User: The target is an HTH arsR-type domain-containing protein from the DPANN group, possibly just one domain of it. How does the starting design, a 92-residue minibinder, sit on it?

Target sequence: MVKKEVKIFKALADETRIKVVEFLKDSEKCVCEIIPMTGKSQPAVSQHLRILSEADILGSRKDGTSIYYRVKDKRVLDAIRMLKQD

Starting design: HPLPMRFFYAMILFAQAPETAIRKYGEGDEEDDELFEEVMEDVMEDGEEIFEEEGPEALKKLAEKHAKKRFSKKVVKEFEEEAEEVVAILEQ

The predicted pose of the binder on its target:
Amino acid sequence: MVKKEVKIFKALADETRIKVVEFLKDSEKCVCEIIPMTGKSQPAVSQHLRILSEADILGSRKDGTSIYYRVKDKRVLDAIRMLKQD
Amino acid sequence: HPLPMRFFYAMILFAQAPETAIRKYGEGDEEDDELFEEVMEDVMEDGEEIFEEEGPEALKKLAEKHAKKRFSKKVVKEFEEEAEEVVAILEQ
Repeated sequence: MVKKEVKIFKALADETRIKVVEFLKDSEKCVCEIIPMTGKSQPAVSQHLRILSEADILGSRKDGTSIYYRVKDKRVLDAIRMLKQD
Repeated sequence: HPLPMRFFYAMILFAQAPETAIRKYGEGDEEDDELFEEVMEDVMEDGEEIFEEEGPEALKKLAEKHAKKRFSKKVVKEFEEEAEEVVAILEQ
């Protein structure tokens, strides 16, 4: 229980990863949309997405050559929505 | 009942302070990741009650206490500086 939440806190301990989750708060997005939003390189974004997925914050699906990500952790989604209202 | 959302949100913000400090002055290895997790686990044991009853400055001091057990003075000092900003956000 505590270890799971610590993984979440660690995964969100990065400004870029917070922005990625915020970008995904209302709908899933493809990697093609996520990369330009971050302004970071594709390898850097891929690593961020892997970290977020390993913490079970994001889920993904493959559609042809595209990979789509969505926020699947409801508590994280709720917390990120609180950040938006700041 | 799940963690109060304000505490969950506070912990998300607080976790950024040690990550920043470790990136600047840590070894940048798996041991640093484990020590980070140990500090956060320790804070989670008492942190909800302390945050709810005494507020974000008290939560910061709890986190500093546990960070001092595990990290160098340079890492802890940077963590303390970063955590001051988190307290300011939480108190606004």

Expert: It binds, in the model, mainly through its first two helices. Binder Phe8, Met11, Ile12, Ala15, Met40 and Met44 surround target Phe9, while binder Met5 and Tyr9 lie along the target helix bearing Ala79 and Leu83. Binder Asp33 and Glu37 form salt bridges with target Lys10. All structures and binding effects here are computed rather than measured, and may be mistaken.

User: Taking the best design so far as the parent each time, what does changing binder Gln16 to Asn do?

Expert: Predicted binding is about the same. The shorter amide still touches target Ala13 and adds hydrogen bonds to the backbone of Leu12 and Asp14, while binder Glu41 picks up target Val6. These contacts bring no clear benefit, so Gln16 stays.

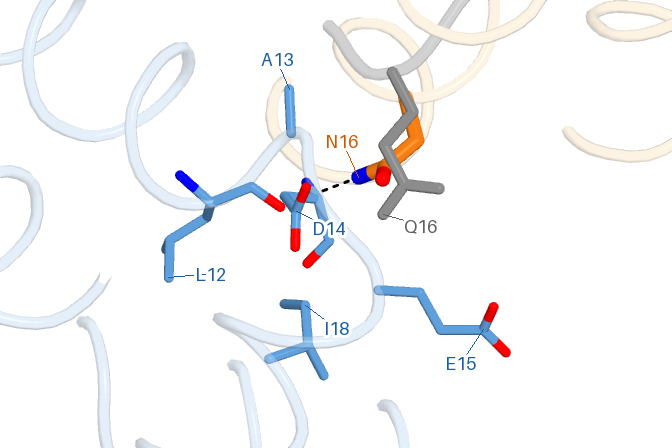
Gln16 to Asn near target Leu12, Ala13 and Asp14, with the old side chain gray, the new one orange and target residues blue. In every panel, a dashed line is a polar contact in that particular model; some don't hold up in repeat predictions, and the text doesn't count them.

User: What about Glu64 to Leu?

Expert: The modelled interface holds level. This position is in the binder's third helix, and neither side chain makes steady contact with the target. The parent stands.

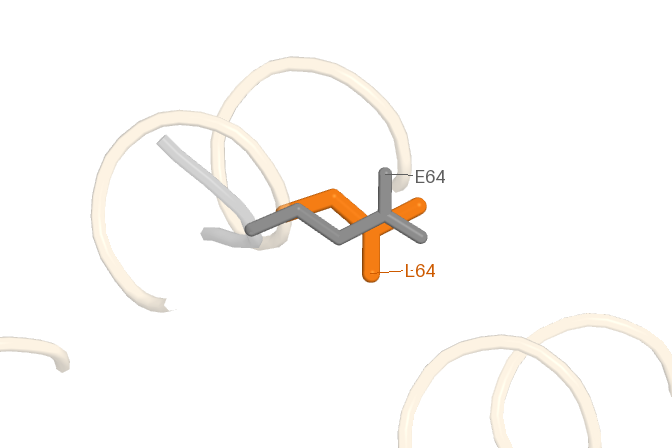
Glu64 to Leu, with no target residue close enough to draw.

User: And Met11 to Phe, Gln16 to Glu and Glu41 to Asp together?

Expert: Predicted binding is much weaker, and the design has no reliable placement on the target. In the parent, these positions touch target Phe9, Ala13 and Val2, respectively. A rigid ring might crowd Phe9, but the changes cannot be judged separately. All are dropped.

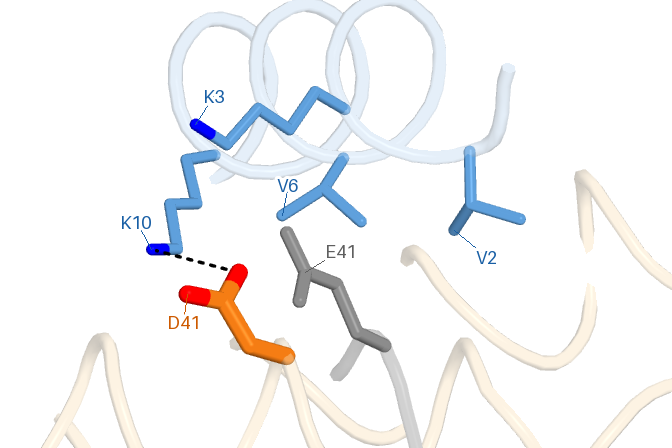
Glu41 to Asp beside target Val2, Lys3, Val6 and Lys10.

User: How does Pro2 to Asp fare?

Expert: It makes little difference to predicted binding. Either residue in this binder loop only grazes target Arg75, so the new charge finds no firm partner. Binder Glu41 gains target Val6, and binder Phe8 loses target Ala79. Pro2 remains.

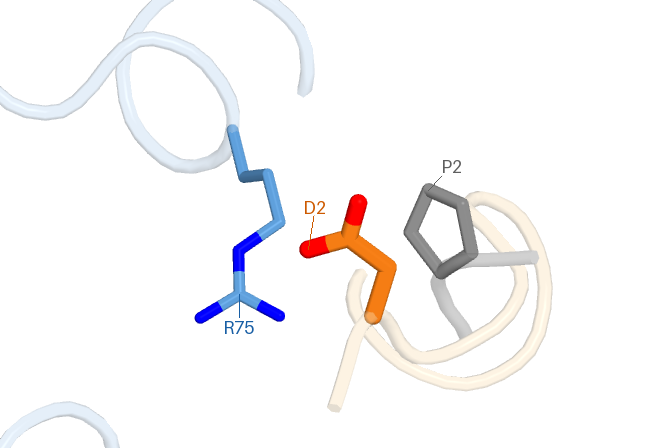
Pro2 to Asp near target Arg75.

User: What if Glu41 becomes Arg?

Expert: The modelled interface neither improves nor deteriorates appreciably. Glu41, in the second helix, rests against target Val2, whereas Arg just brushes Val2 and Val6. Charge seems to matter little at this edge, and Glu41 is kept.

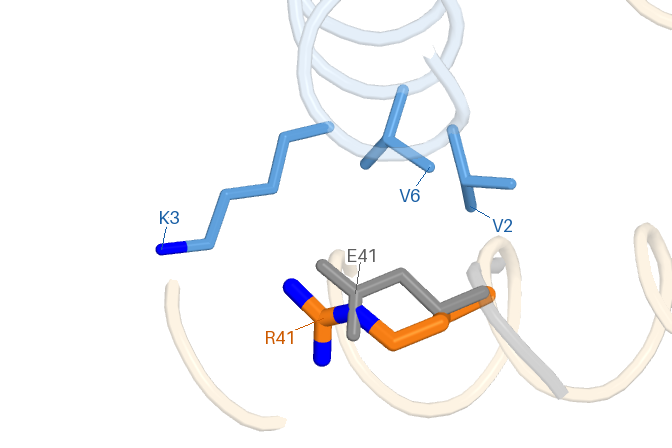
Glu41 to Arg beside target Val2, Lys3 and Val6.

User: And Glu37 to Met?

Expert: Predicted binding hardly moves. Met keeps the packing against target Val6 and Lys10 but gives up the salt bridge, and binder Glu41 again reaches Val6. Nonpolar contact may offset the lost charge pair. The change is not adopted.

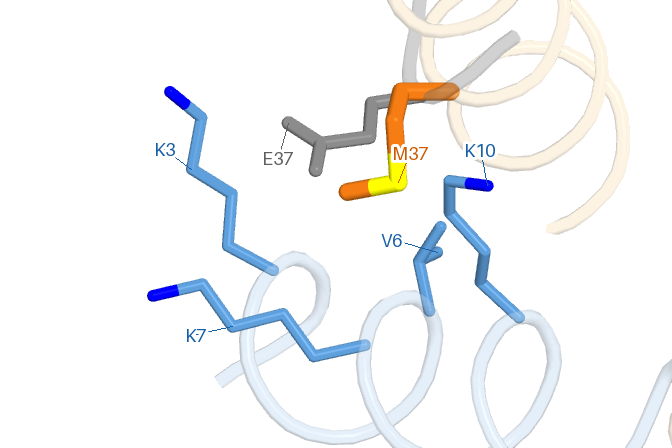
Glu37 to Met beside target Val6 and Lys10.

User: What happens with Glu19 to Trp?

Expert: The modelled interface is essentially unchanged. Trp sits against target Ala13, as Glu does, and adds a hydrogen bond to its backbone. The large ring fits without a clear advantage, so the parent continues.

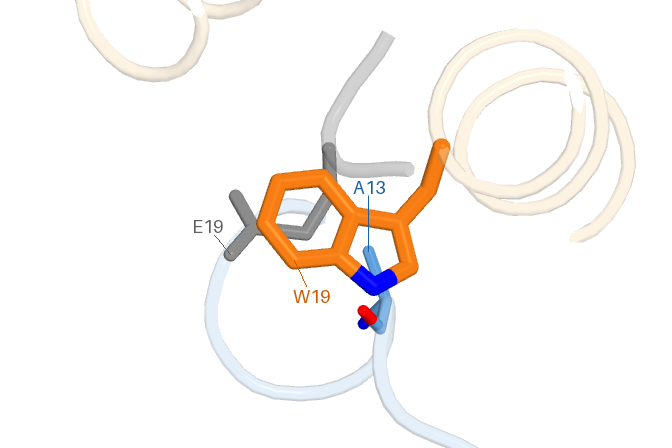
Glu19 to Trp next to target Ala13.

User: And Asp33 to Val?

Expert: Predicted binding is weaker. Asp33, in the second helix, packs against target Lys10 and pairs with its charge, while Val scarcely reaches it. Unlike Met at binder position 37, it loses the packing along with the salt bridge, which may explain the cost. Asp33 stays.

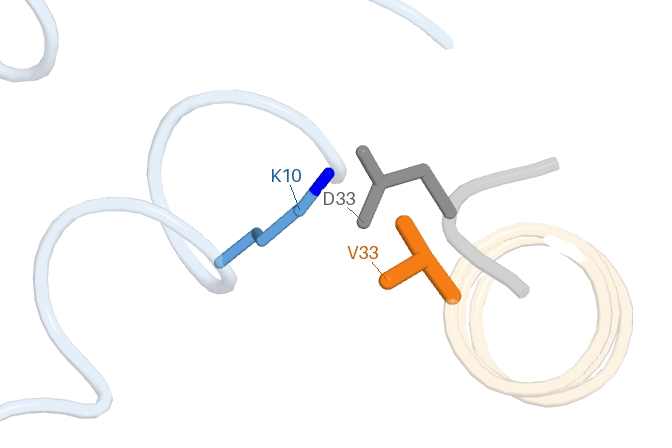
Asp33 to Val next to target Lys10.

User: What does Ala15 to Asp do?

Expert: The modelled interface deteriorates sharply, leaving no trustworthy arrangement of the pair. Ala15 lies against target Phe9, where a larger, charged side chain would probably be cramped and cut off from water. Ala15 is retained.

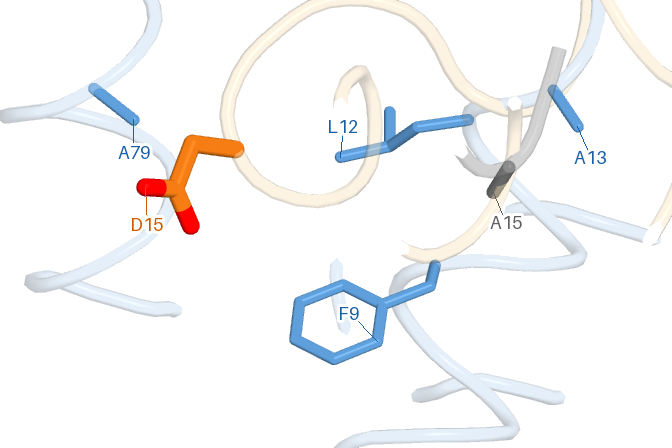
Ala15 to Asp, laid onto the parent's pose, near target Phe9, Leu12, Ala13 and Ala79.

User: How about Phe8 to Val?

Expert: Predicted binding is far weaker, with the binder's position now uncertain. The parent's ring nestles among target Phe9, Arg75, Val76 and Ala79. Val is also hydrophobic, but is likely too small to span that space. Phe8 stays.

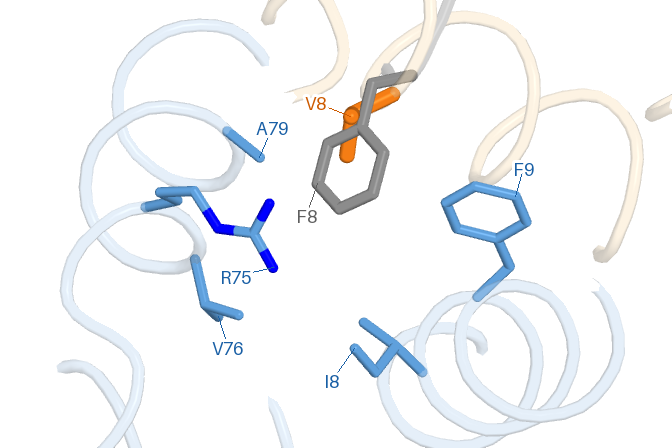
Phe8 to Val among target Ile8, Phe9, Arg75, Val76 and Ala79.

User: And Phe8 to Leu, with Gln16 to Phe and Glu19 to Ser?

Expert: The modelled interface deteriorates greatly, and no dependable pose emerges. Losing the ring beside target Phe9 is a plausible cause, given the Val result, but both other changes alter neighbours of target Ala13 and could contribute. None is kept.

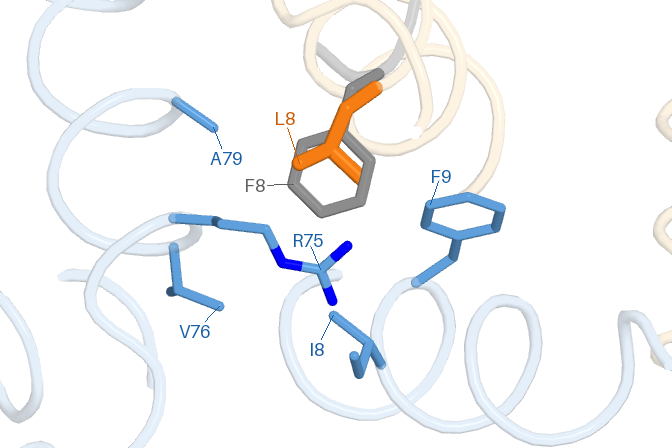
Phe8 to Leu among target Ile8, Phe9, Arg75, Val76 and Ala79.

User: What about Glu19 to Met?

Expert: The modelled interface improves. Met touches target Ala13 just as Glu does, so the contacts alone do not explain the gain. Since Trp brings no such benefit, a slim, flexible, nonpolar chain may suit this spot better than bulk. This design becomes the parent.

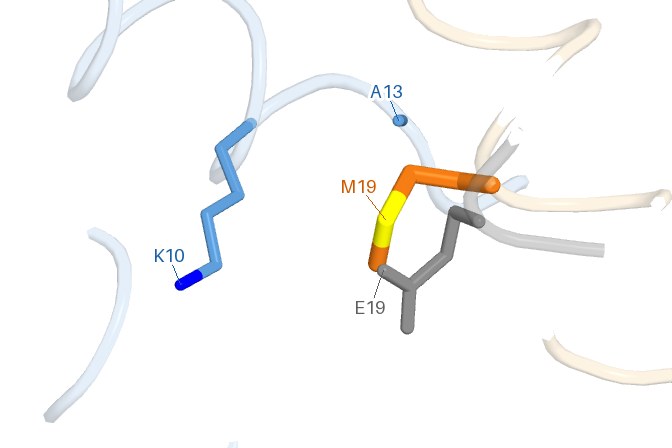
Glu19 to Met near target Lys10 and Ala13.

User: What do His1 to Phe, Ile12 to Val and Glu41 to Ile do together?

Expert: They make predicted binding much weaker. Binder position 1 has no steady contact either way, and Val12 still meets target Phe9 and Leu12. In this parent, Glu41 touches target Val6 and hydrogen bonds to the backbone of Lys3; Ile trades these for Val2. That loss, or looser packing by the smaller Val12, could be responsible, but neither is isolated. All are discarded.

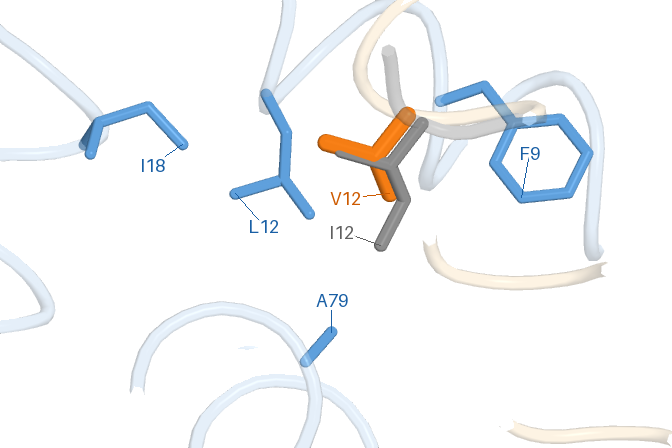
Ile12 to Val near target Phe9, Leu12, Ile18 and Ala79.

User: And Arg23 to Lys?

Expert: Predicted binding stays comparable. At this end of the first helix, Arg hydrogen bonds to the backbone of target Ala13, whereas Lys forms a salt bridge with target Asp14. One polar contact appears to stand in for the other, and Arg23 remains.

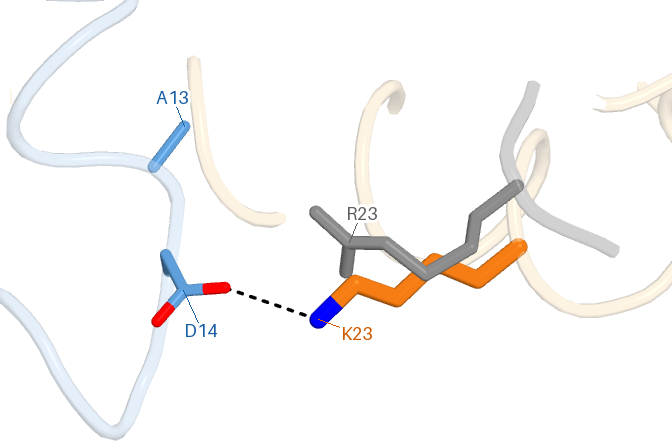
Arg23 to Lys beside target Ala13 and Asp14.

User: How does Pro2 to Glu compare?

Expert: There is no real shift in the modelled interface. Pro2 has no steady contact in this parent, and Glu only skims target Arg75, much as Asp does. The parent is unchanged.

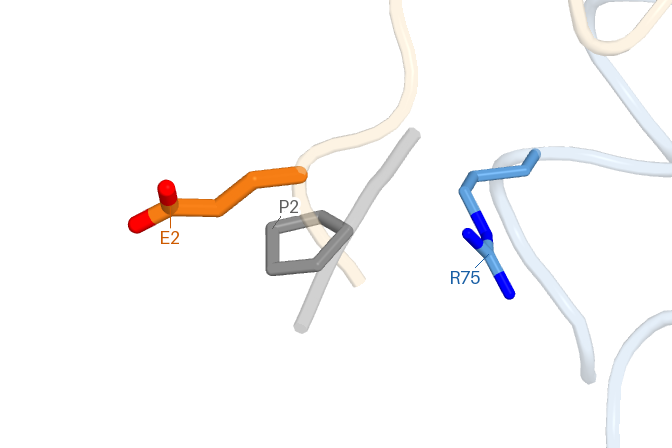
Pro2 to Glu near target Arg75.

User: What about Tyr9 to Val?

Expert: Predicted binding is stronger. In this parent, binder Tyr9 lies on target Ala79, Met82 and Leu83; Val keeps Ala79 and Leu83 but leaves Met82. The gain thus comes without new partners, perhaps because a compact nonpolar group seats more easily against this helix. Val9 joins Met19 in the new parent.

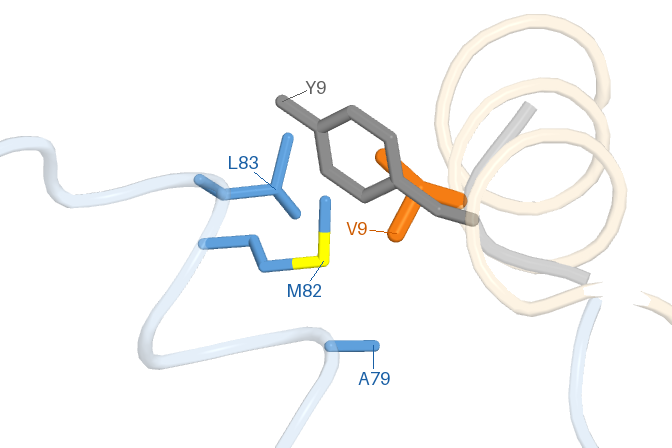
Tyr9 to Val beside target Ala79, Met82 and Leu83.

User: And Leu3 to Met, Ile50 to Val and Glu57 to Lys?

Expert: Together they improve the modelled interface. Leu3, in the binder's opening loop, touches target Glu5 and hydrogen bonds through its backbone to target Arg75. Met loses that bond but keeps Glu5 and reaches Phe9, while binder Glu41 and Met44 gain target Val6. Binder positions 50 and 57 make no steady contact before or after. Met3 is the most direct candidate, though indirect effects of the others cannot be excluded. All are carried forward.

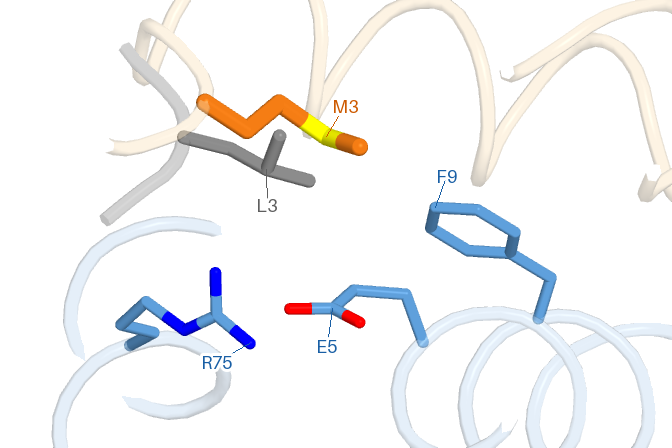
Leu3 to Met near target Glu5, Phe9 and Arg75.

User: Which design is best overall?

Expert: That one, combining Met3, Val9, Met19, Val50 and Lys57. Its predicted binding is far stronger than the starting design's, and its interface is modelled with confidence.

Final design: HPMPMRFFVAMILFAQAPMTAIRKYGEGDEEDDELFEEVMEDVMEDGEEVFEEEGPKALKKLAEKHAKKRFSKKVVKEFEEEAEEVVAILEQ

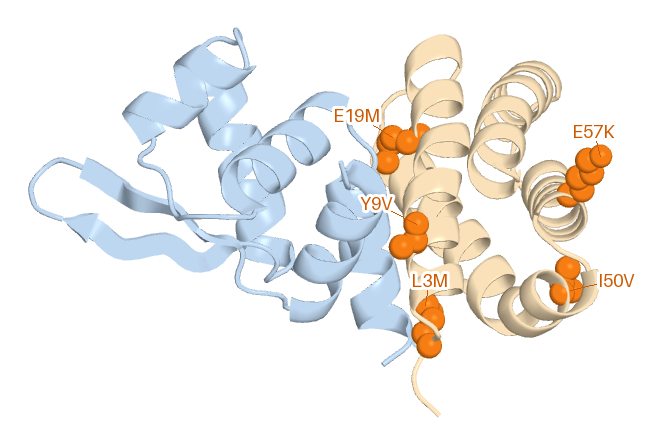
The whole final complex, with the target pale blue, the binder pale orange and side chains that differ from the start as orange spheres.

User: So what does this target want from a binder?

Expert: The predictions favor a close, nonpolar fit around target Phe9, with an aromatic ring at binder position 8 and a small, uncharged residue at 15. Binder Met3, Met11, Ile12 and Met40 complete that enclosure, though none is tested alone. Toward the edges, they favor compact Val at binder position 9, against target Ala79 and Leu83, and flexible Met at 19, against target Ala13.

Target Lys10 is best met by an acidic residue at binder position 33, while 37 accepts Glu or Met. Binder position 23 takes Arg or Lys, and the single changes at 2, 16, 41 and 64 matter little. The predictions argue against shrinking binder Phe8, putting a charge at 15 or replacing Asp33 with a short nonpolar residue, and an added hydrogen bond at the rim is no assurance of stronger predicted binding.